Interface edits in a minibinder against an Actinomycetota cytochrome c domain-containing protein

The target is a cytochrome c domain-containing protein from Actinomycetota.

Target sequence: MKKAIVLFLFLFIACGSQETVELTTGKEIYTARCSACHQEDFSGRVGPSLKTTSVLNKPDSYWLQTILKGKGSMPAVRITEEQAQIVIDYIRESN

Starting minibinder: SRRHVRAVRRLIAAGELRAAARAVRRSLHRAARRGDARFMRALLELADELKRRMPPDEFDEIFQ

Folding the sequences together gives this model.
């Protein structure tokens, strides 16, 4: 039983999305999951600028639903709800 | 993914910029679902070209 648990944990760690596990700060999450469409400096690319008052004033529920479920042309982002909240805070603090 | 990129380039070459933008929009969802980084990168480069060539309000209408 203990050996099976250890093997399962090793398999999870080895097969687990190392990128997802290693994405713990807002900057890391943003760079890895957001910046391709919004630019590293938040200015926008195919996605809109994240520096505008209209975007920054959206409530957390709007941000979470947009990030986790997608919206219009923005595909759902494959991160956890915890990671999504971390990156939302980072975006707001940076702008 | 190569077929989709070529189809978008043909639309751009024909001056069909709105149709090309809508095709890119659909393909972004496909690339994201598949986790296809190379396809995503090619689509974003096409979107950059479309952003430069389209009136800003038309581009935003399709991608916002």
């Amino acid at each position: 039983m203990k050996k099976a648990i250890v093997l399962f944990l090793f398999l999870f760690i080895a097969c687990g999305s190392q990128e997802t596990v290693e994405l713990t700060t807002g900057k890391e999450i943003y760079t890895a999951r957001c910046s391709a469409c919004h630019q590293e400096d938040f200015s926008g690319r195919v996605g809109p600028s994240l520096k505008t008052t209209s975007v920054l004033n959206k409530p957390d529920s709007y941000w979470l639903q947009t990030i986790l479920k997608g919206k219009g042309s923005m595909p759902a982002v494959r991160i956890t709800e915890e990671q999504a909240q971390i990156v939302i805070d980072y975006i707001r603090e940076s702008n | 993914s190569r077929r989709h990129v070529r189809a978008v380039r043909r639309l751009i070459a024909a001056g069909e910029l709105r149709a090309a933008a809508r095709a890119v929009r659909r393909s972004l969802h496909r690339a994201a679902r598949r986790g296809d980084a190379r396809f995503m990168r090619a689509l974003l480069e096409l979107a950059d070209e479309l952003k430069r060539r389209m009136p800003p309000d038309e581009f935003d209408e399709i991608f916002q």

Every structure and binding outcome described here is predicted by computation rather than measured.

(1) The first mutant changes leucine 28 to methionine and histidine 29 to isoleucine in binder helix 2, and leucine 44 to valine and alanine 47 to aspartate in helix 3. The modelled interface deteriorates sharply, leaving no reliable placement. Originally, His29 hydrogen-bonds to the target's Gly72 backbone, which an isoleucine side chain cannot do. Leu44 rests against target Ala36, Cys37, Arg45 and Val46, and Ala47 also meets Val46, where a charge is probably unwelcome. No single edit can be blamed, and the starting sequence remains the working design.

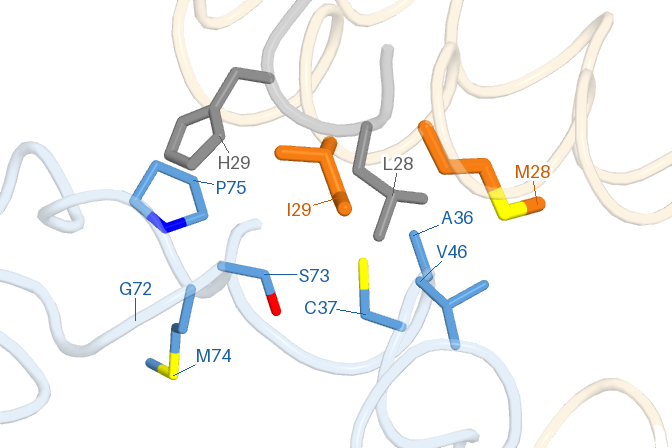
Histidine 29 to isoleucine and leucine 28 to methionine near target Val46, Gly72 and Pro75, with old side chains gray, new ones orange and target residues blue. Each close-up shows one of several predicted models, with close polar atoms joined by dashes; the text goes by what most predictions agree on, which may be fewer bonds.

(2) Arginine 25 to threonine, histidine 29 to tryptophan and alanine 32 to glutamate in helix 2 accompany glutamine 64 to tyrosine at the C-terminus. The modelled interface improves, and all four edits enter the working design. Thr25 preserves packing against target Ser73. Trp29 keeps the hydrogen bond to target Gly72 and spreads its larger ring over Gly70, Met74 and Pro75, while Glu32 adds a salt bridge to target Arg33. Where Gln64 made only glancing contact, Tyr64 lies against target Val46, Gly47 and Pro48 and hydrogen-bonds to the Arg45 backbone. Binder Leu28 gains packing on target Pro75, and binder Phe59 loosens from Val46. Aromatic coverage and charge pairing may both contribute.

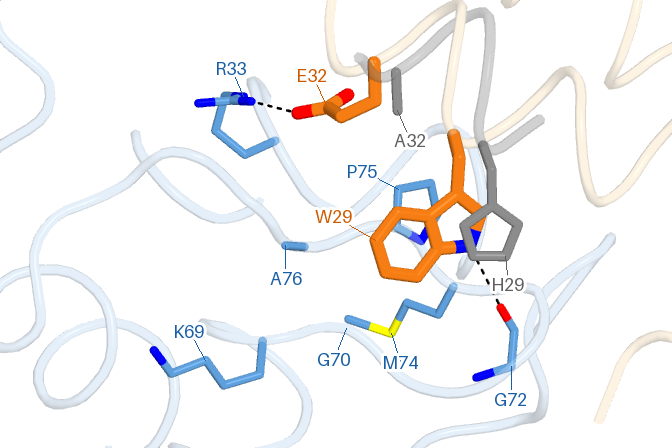
Histidine 29 to tryptophan and alanine 32 to glutamate, with target Arg33, Gly70, Gly72, Met74 and Pro75.

(3) Arginine 2 to proline, tryptophan 29 to arginine, aspartate 48 to glutamate and tyrosine 64 to proline are together predicted to destabilize the complex greatly. No dependable binding geometry emerges. Position 2 in helix 1 had no steady contact, so likelier causes are the loss of both aromatic rings and the lengthening of Asp48, which formed a salt bridge with target Arg45.

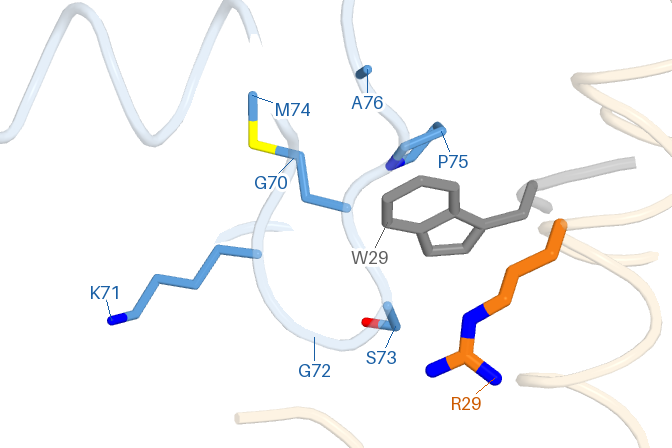
Tryptophan 29 to arginine beside target Gly70 through Ala76.

(4) This mutant combines leucine 44 to phenylalanine and alanine 47 to valine with two helix 4 edits, phenylalanine 59 to leucine and isoleucine 62 to tyrosine. The modelled interface deteriorates severely, and the binder's position becomes uncertain. Leu44 and Ala47 already met target Val46, so larger replacements may crowd it, although the edits at the lightly contacting positions 59 and 62 could also matter.

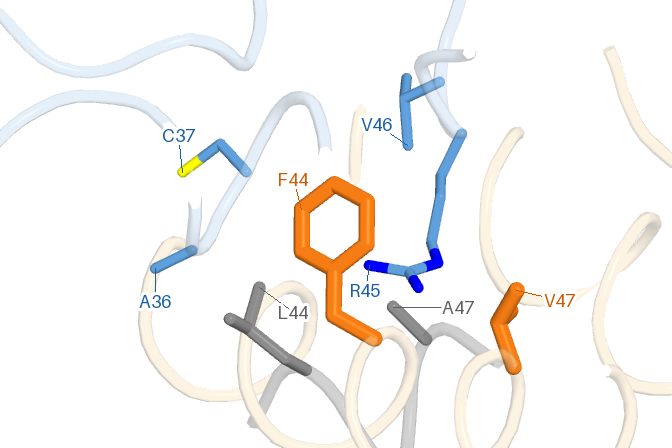
Leucine 44 to phenylalanine and alanine 47 to valine, with target Ala36, Cys37, Arg45 and Val46.

(5) With tryptophan 29 to arginine, glutamate 32 to alanine and tyrosine 64 to glutamine, the modelled interface deteriorates greatly. Arg29 retains the hydrogen bond to target Gly72 and contact with Pro75, but no longer covers Gly70 or Met74. The salt bridge to target Arg33 disappears, as do the tyrosine's packing and hydrogen bond. The Gly72 bond apparently cannot make up for these combined losses.

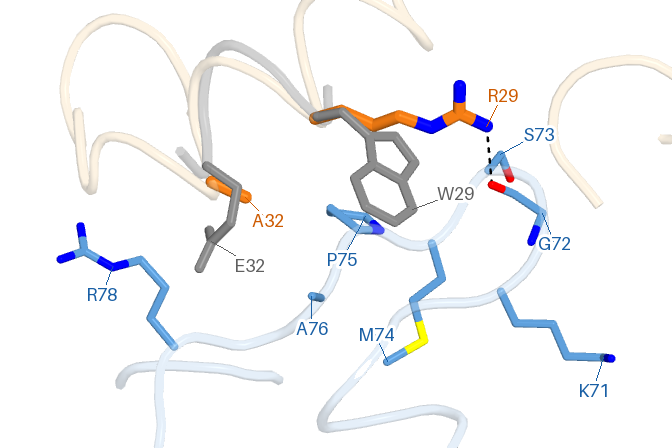
Tryptophan 29 to arginine and glutamate 32 to alanine, with target Gly72, Met74, Pro75 and Arg78.

(6) Alanine 47 to isoleucine alone is predicted to destabilize the complex strongly. Ile47 still contacts target Val46, but binder Phe63 loses its packing on that residue. The branched side chain seems to compete for limited space.

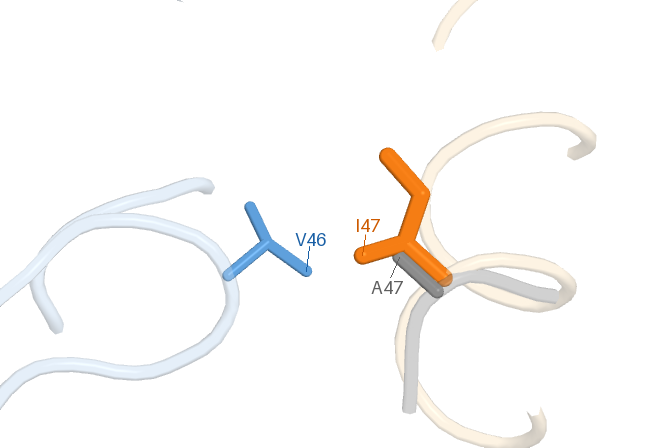
Alanine 47 to isoleucine beside target Val46.

(7) Alanine 47 to glycine is predicted to stabilize the complex and joins the working design. Without the methyl group, the binder's Gly47 only grazes target Val46. No new contact explains the gain, though less bulk may let helix 3 settle more comfortably against the target loop.

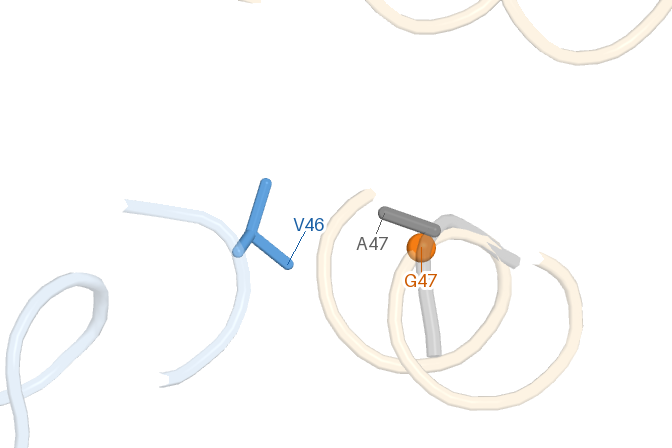
Alanine 47 to glycine beside target Val46.

(8) After aspartate 48 to glutamine in helix 3, the modelled interface deteriorates sharply. A neutral hydrogen bond replaces the salt bridge to target Arg45. Binder Leu44 also loses its packing on that arginine, and Tyr64 shifts its hydrogen bond from the target's Arg45 backbone to that of Val46. The negative charge therefore appears important.

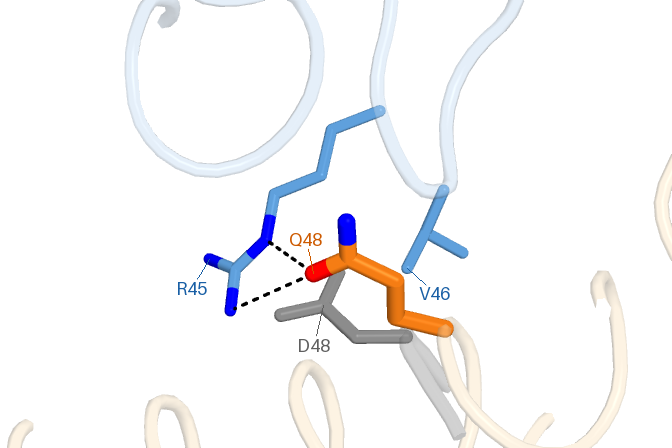
Aspartate 48 to glutamine, with target Arg45 and Val46.

(9) Alanine 13 to glutamate, leucine 28 to phenylalanine and aspartate 60 to arginine are jointly predicted to stabilize the complex, and all are carried forward. Phe28 packs against target Val46 as well as Pro75, spanning two loop segments, while binder Leu44 and Asp48 lose packing on target Cys37 and Arg45, respectively. Positions 13 (helix 1) and 60 (helix 4) make no steady target contact. The larger ring is thus a plausible contributor, but its effect is not isolated.

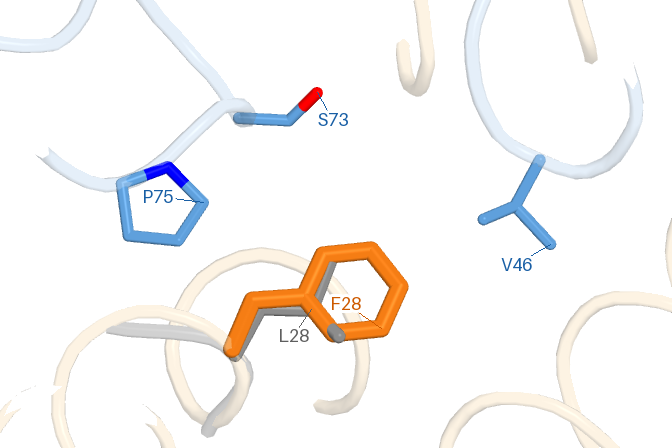
Leucine 28 to phenylalanine, with target Val46, Ser73 and Pro75.

(10) The next mutant carries phenylalanine 28 to leucine, tryptophan 29 to arginine and tyrosine 64 to asparagine, and its modelled interface deteriorates severely. Leu28 scarcely reaches target Val46 and Pro75, and Arg29 again leaves target Gly70 and Met74 uncovered. Asn64 trades the tyrosine's contacts for a backbone hydrogen bond to target Ser73. Polar contacts seem a poor substitute for the three rings.

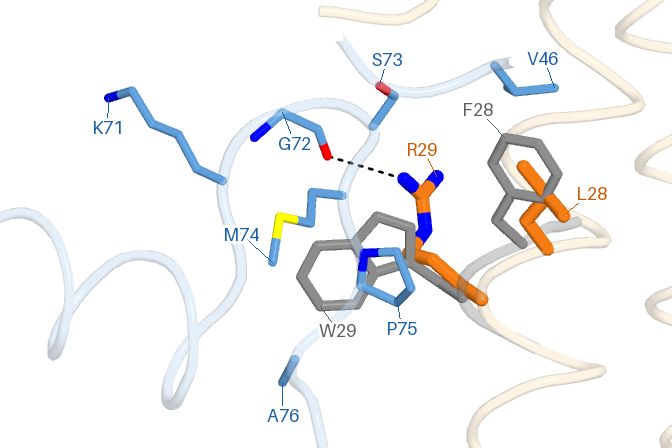
Tryptophan 29 to arginine and phenylalanine 28 to leucine, with target Val46, Gly72, Met74 and Pro75.

(11) Phenylalanine 59 to leucine is predicted to destabilize the complex greatly, with no reliable docking. Phe59 only brushes target Arg45 and Val46, so direct contacts do not explain the result. Its ring may instead support helix 4 within the binder.

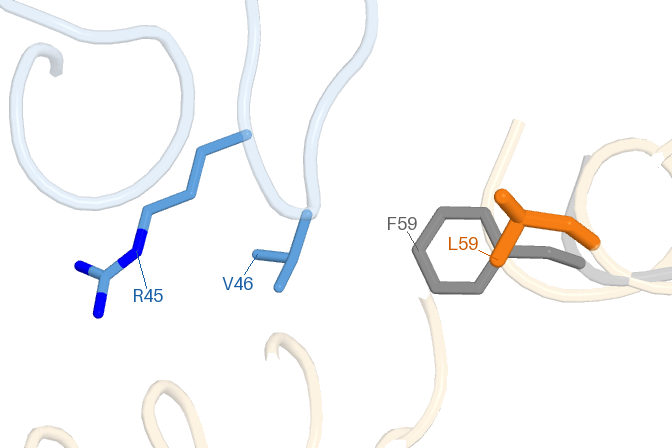
Phenylalanine 59 to leucine, overlaid on the working design's pose, with target Arg45 and Val46.

(12) Changing lysine 51 to tryptophan in helix 3 makes the modelled interface deteriorate sharply. Lys51 donated a hydrogen bond to the target's Arg45 backbone, whereas the mutant cannot be placed with confidence. A rigid, bulky indole probably cannot reproduce the reach of lysine's flexible amine-tipped chain.

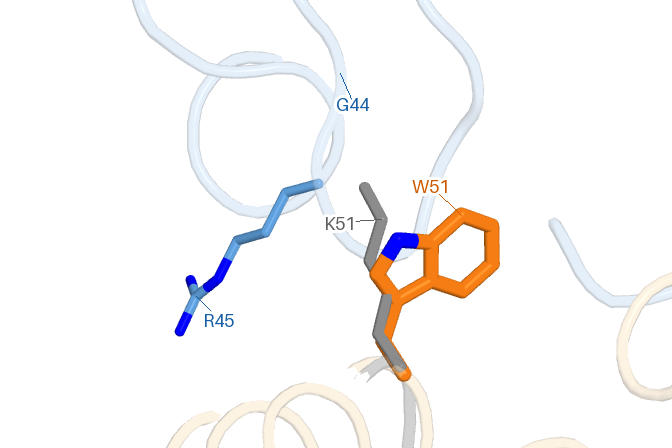
Lysine 51 to tryptophan, overlaid on the working design's pose, with target Gly44 and Arg45.

(13) Glutamate 32 to asparagine, lysine 51 to tyrosine, phenylalanine 63 to methionine and tyrosine 64 to leucine are predicted to destabilize the complex severely, leaving its geometry unresolved. The edits remove the charge paired with target Arg33, both side chains bonded to the target's Arg45 backbone, and two rings against Val46. Their separate costs are unknown.

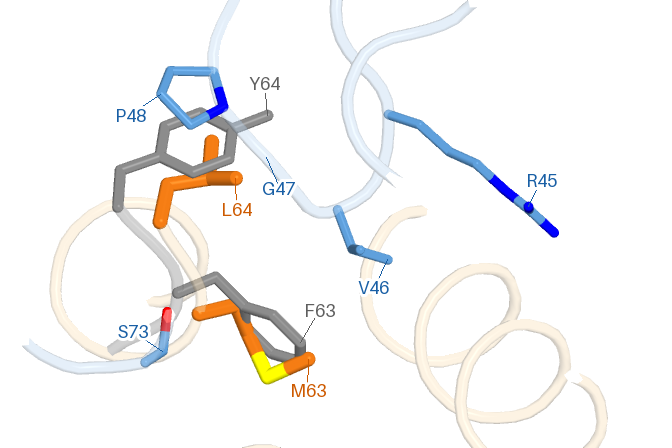
Tyrosine 64 to leucine and phenylalanine 63 to methionine, overlaid on the working design's pose, with target Arg45 through Pro48 and Ser73.

(14) With glycine 47 to valine, the modelled interface deteriorates greatly. Glycine's slight contact with target Val46 gives way to an ill-defined complex. Taken with the alanine and isoleucine results, this suggests that the site has very little room.

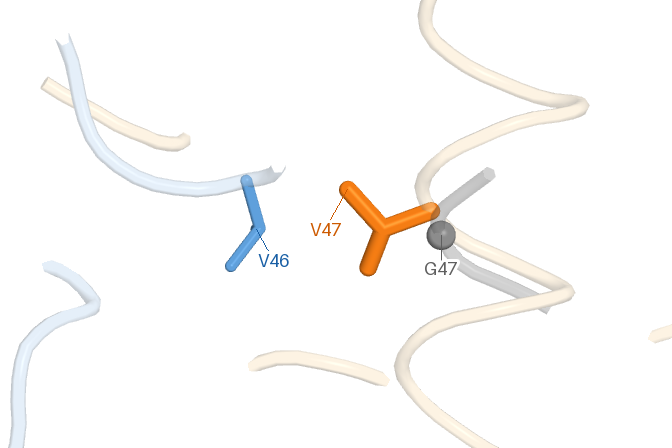
Glycine 47 to valine beside target Val46.

(15) The binder edits glutamate 45 to arginine, lysine 51 to arginine and tyrosine 64 to threonine are predicted to destabilize the complex strongly. No trustworthy arrangement results. Binder Glu45 in helix 3 lightly touched target Arg45, so reversing its charge may cause repulsion. Threonine is probably too short to replace Tyr64's packing, and arginine may not preserve Lys51's hydrogen bond.

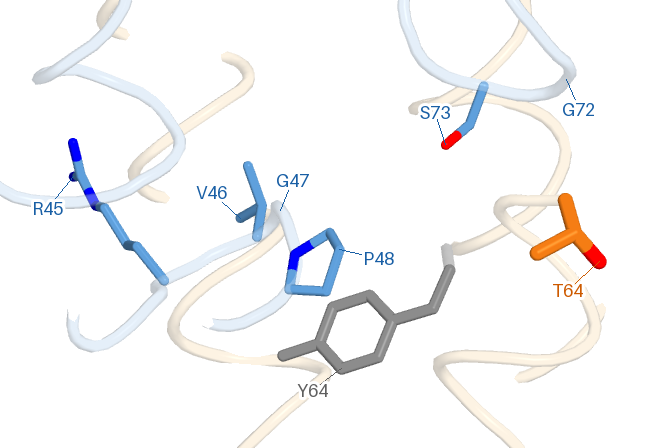
Tyrosine 64 to threonine, overlaid on the working design's pose, with target Arg45 through Pro48, Gly72 and Ser73.

(16) Leucine 44 to methionine, isoleucine 62 to threonine, phenylalanine 63 to leucine and tyrosine 64 to phenylalanine come together in this mutant. The modelled interface deteriorates severely, and the binder lacks a clear placement. Phe64 has no hydroxyl to offer the target's Arg45 backbone, while Met44 and Leu63 reshape the surface that met target Val46. Even conservative edits may therefore be costly in combination.

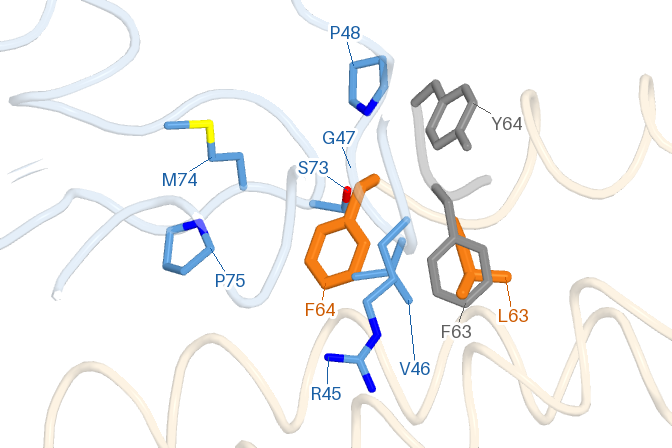
Tyrosine 64 to phenylalanine and phenylalanine 63 to leucine, overlaid on the working design's pose, with target Arg45 through Pro48 and Ser73 through Pro75.

The best design is mutant 9, which also carries the edits of mutants 2 and 7. Its modelled interface is confidently predicted and greatly improved over the start.

Final sequence: SRRHVRAVRRLIEAGELRAAARAVTRSFWRAERRGDARFMRALLELGDELKRRMPPDEFREIFY

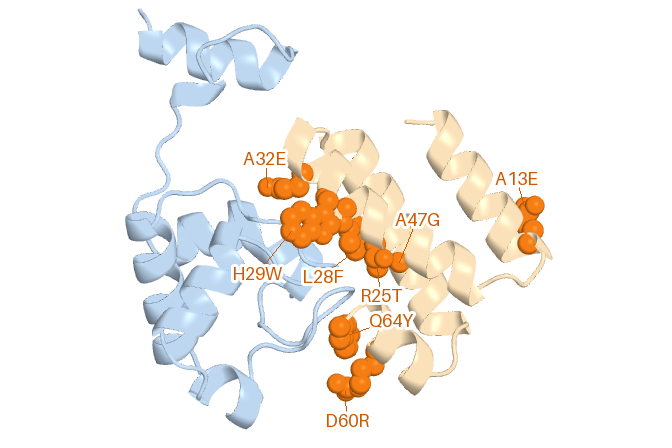
The final complex, with the target pale blue, the binder pale orange and side chains that differ from the start as orange spheres.

The predictions favor a binder that covers two target loops, Arg45 to Pro48 and Gly70 to Pro75, with aromatic side chains. On the binder, Phe28 spans both loops, Trp29 and Tyr64 each combine ring packing with a hydrogen bond to the target backbone, and Leu44 and Phe63 supply hydrophobic contact with target Val46. Thr25 and the Phe63 backbone engage target Ser73. Acidic residues are favored at binder positions 32 and 48, opposite target Arg33 and Arg45, with lysine at 51 to reach the Arg45 backbone and glycine at 47. The models disfavor bulk at binder position 47, neutralizing Asp48, tryptophan at 51, leucine in place of Phe59, and combinations of edits that strip away the interfacial rings.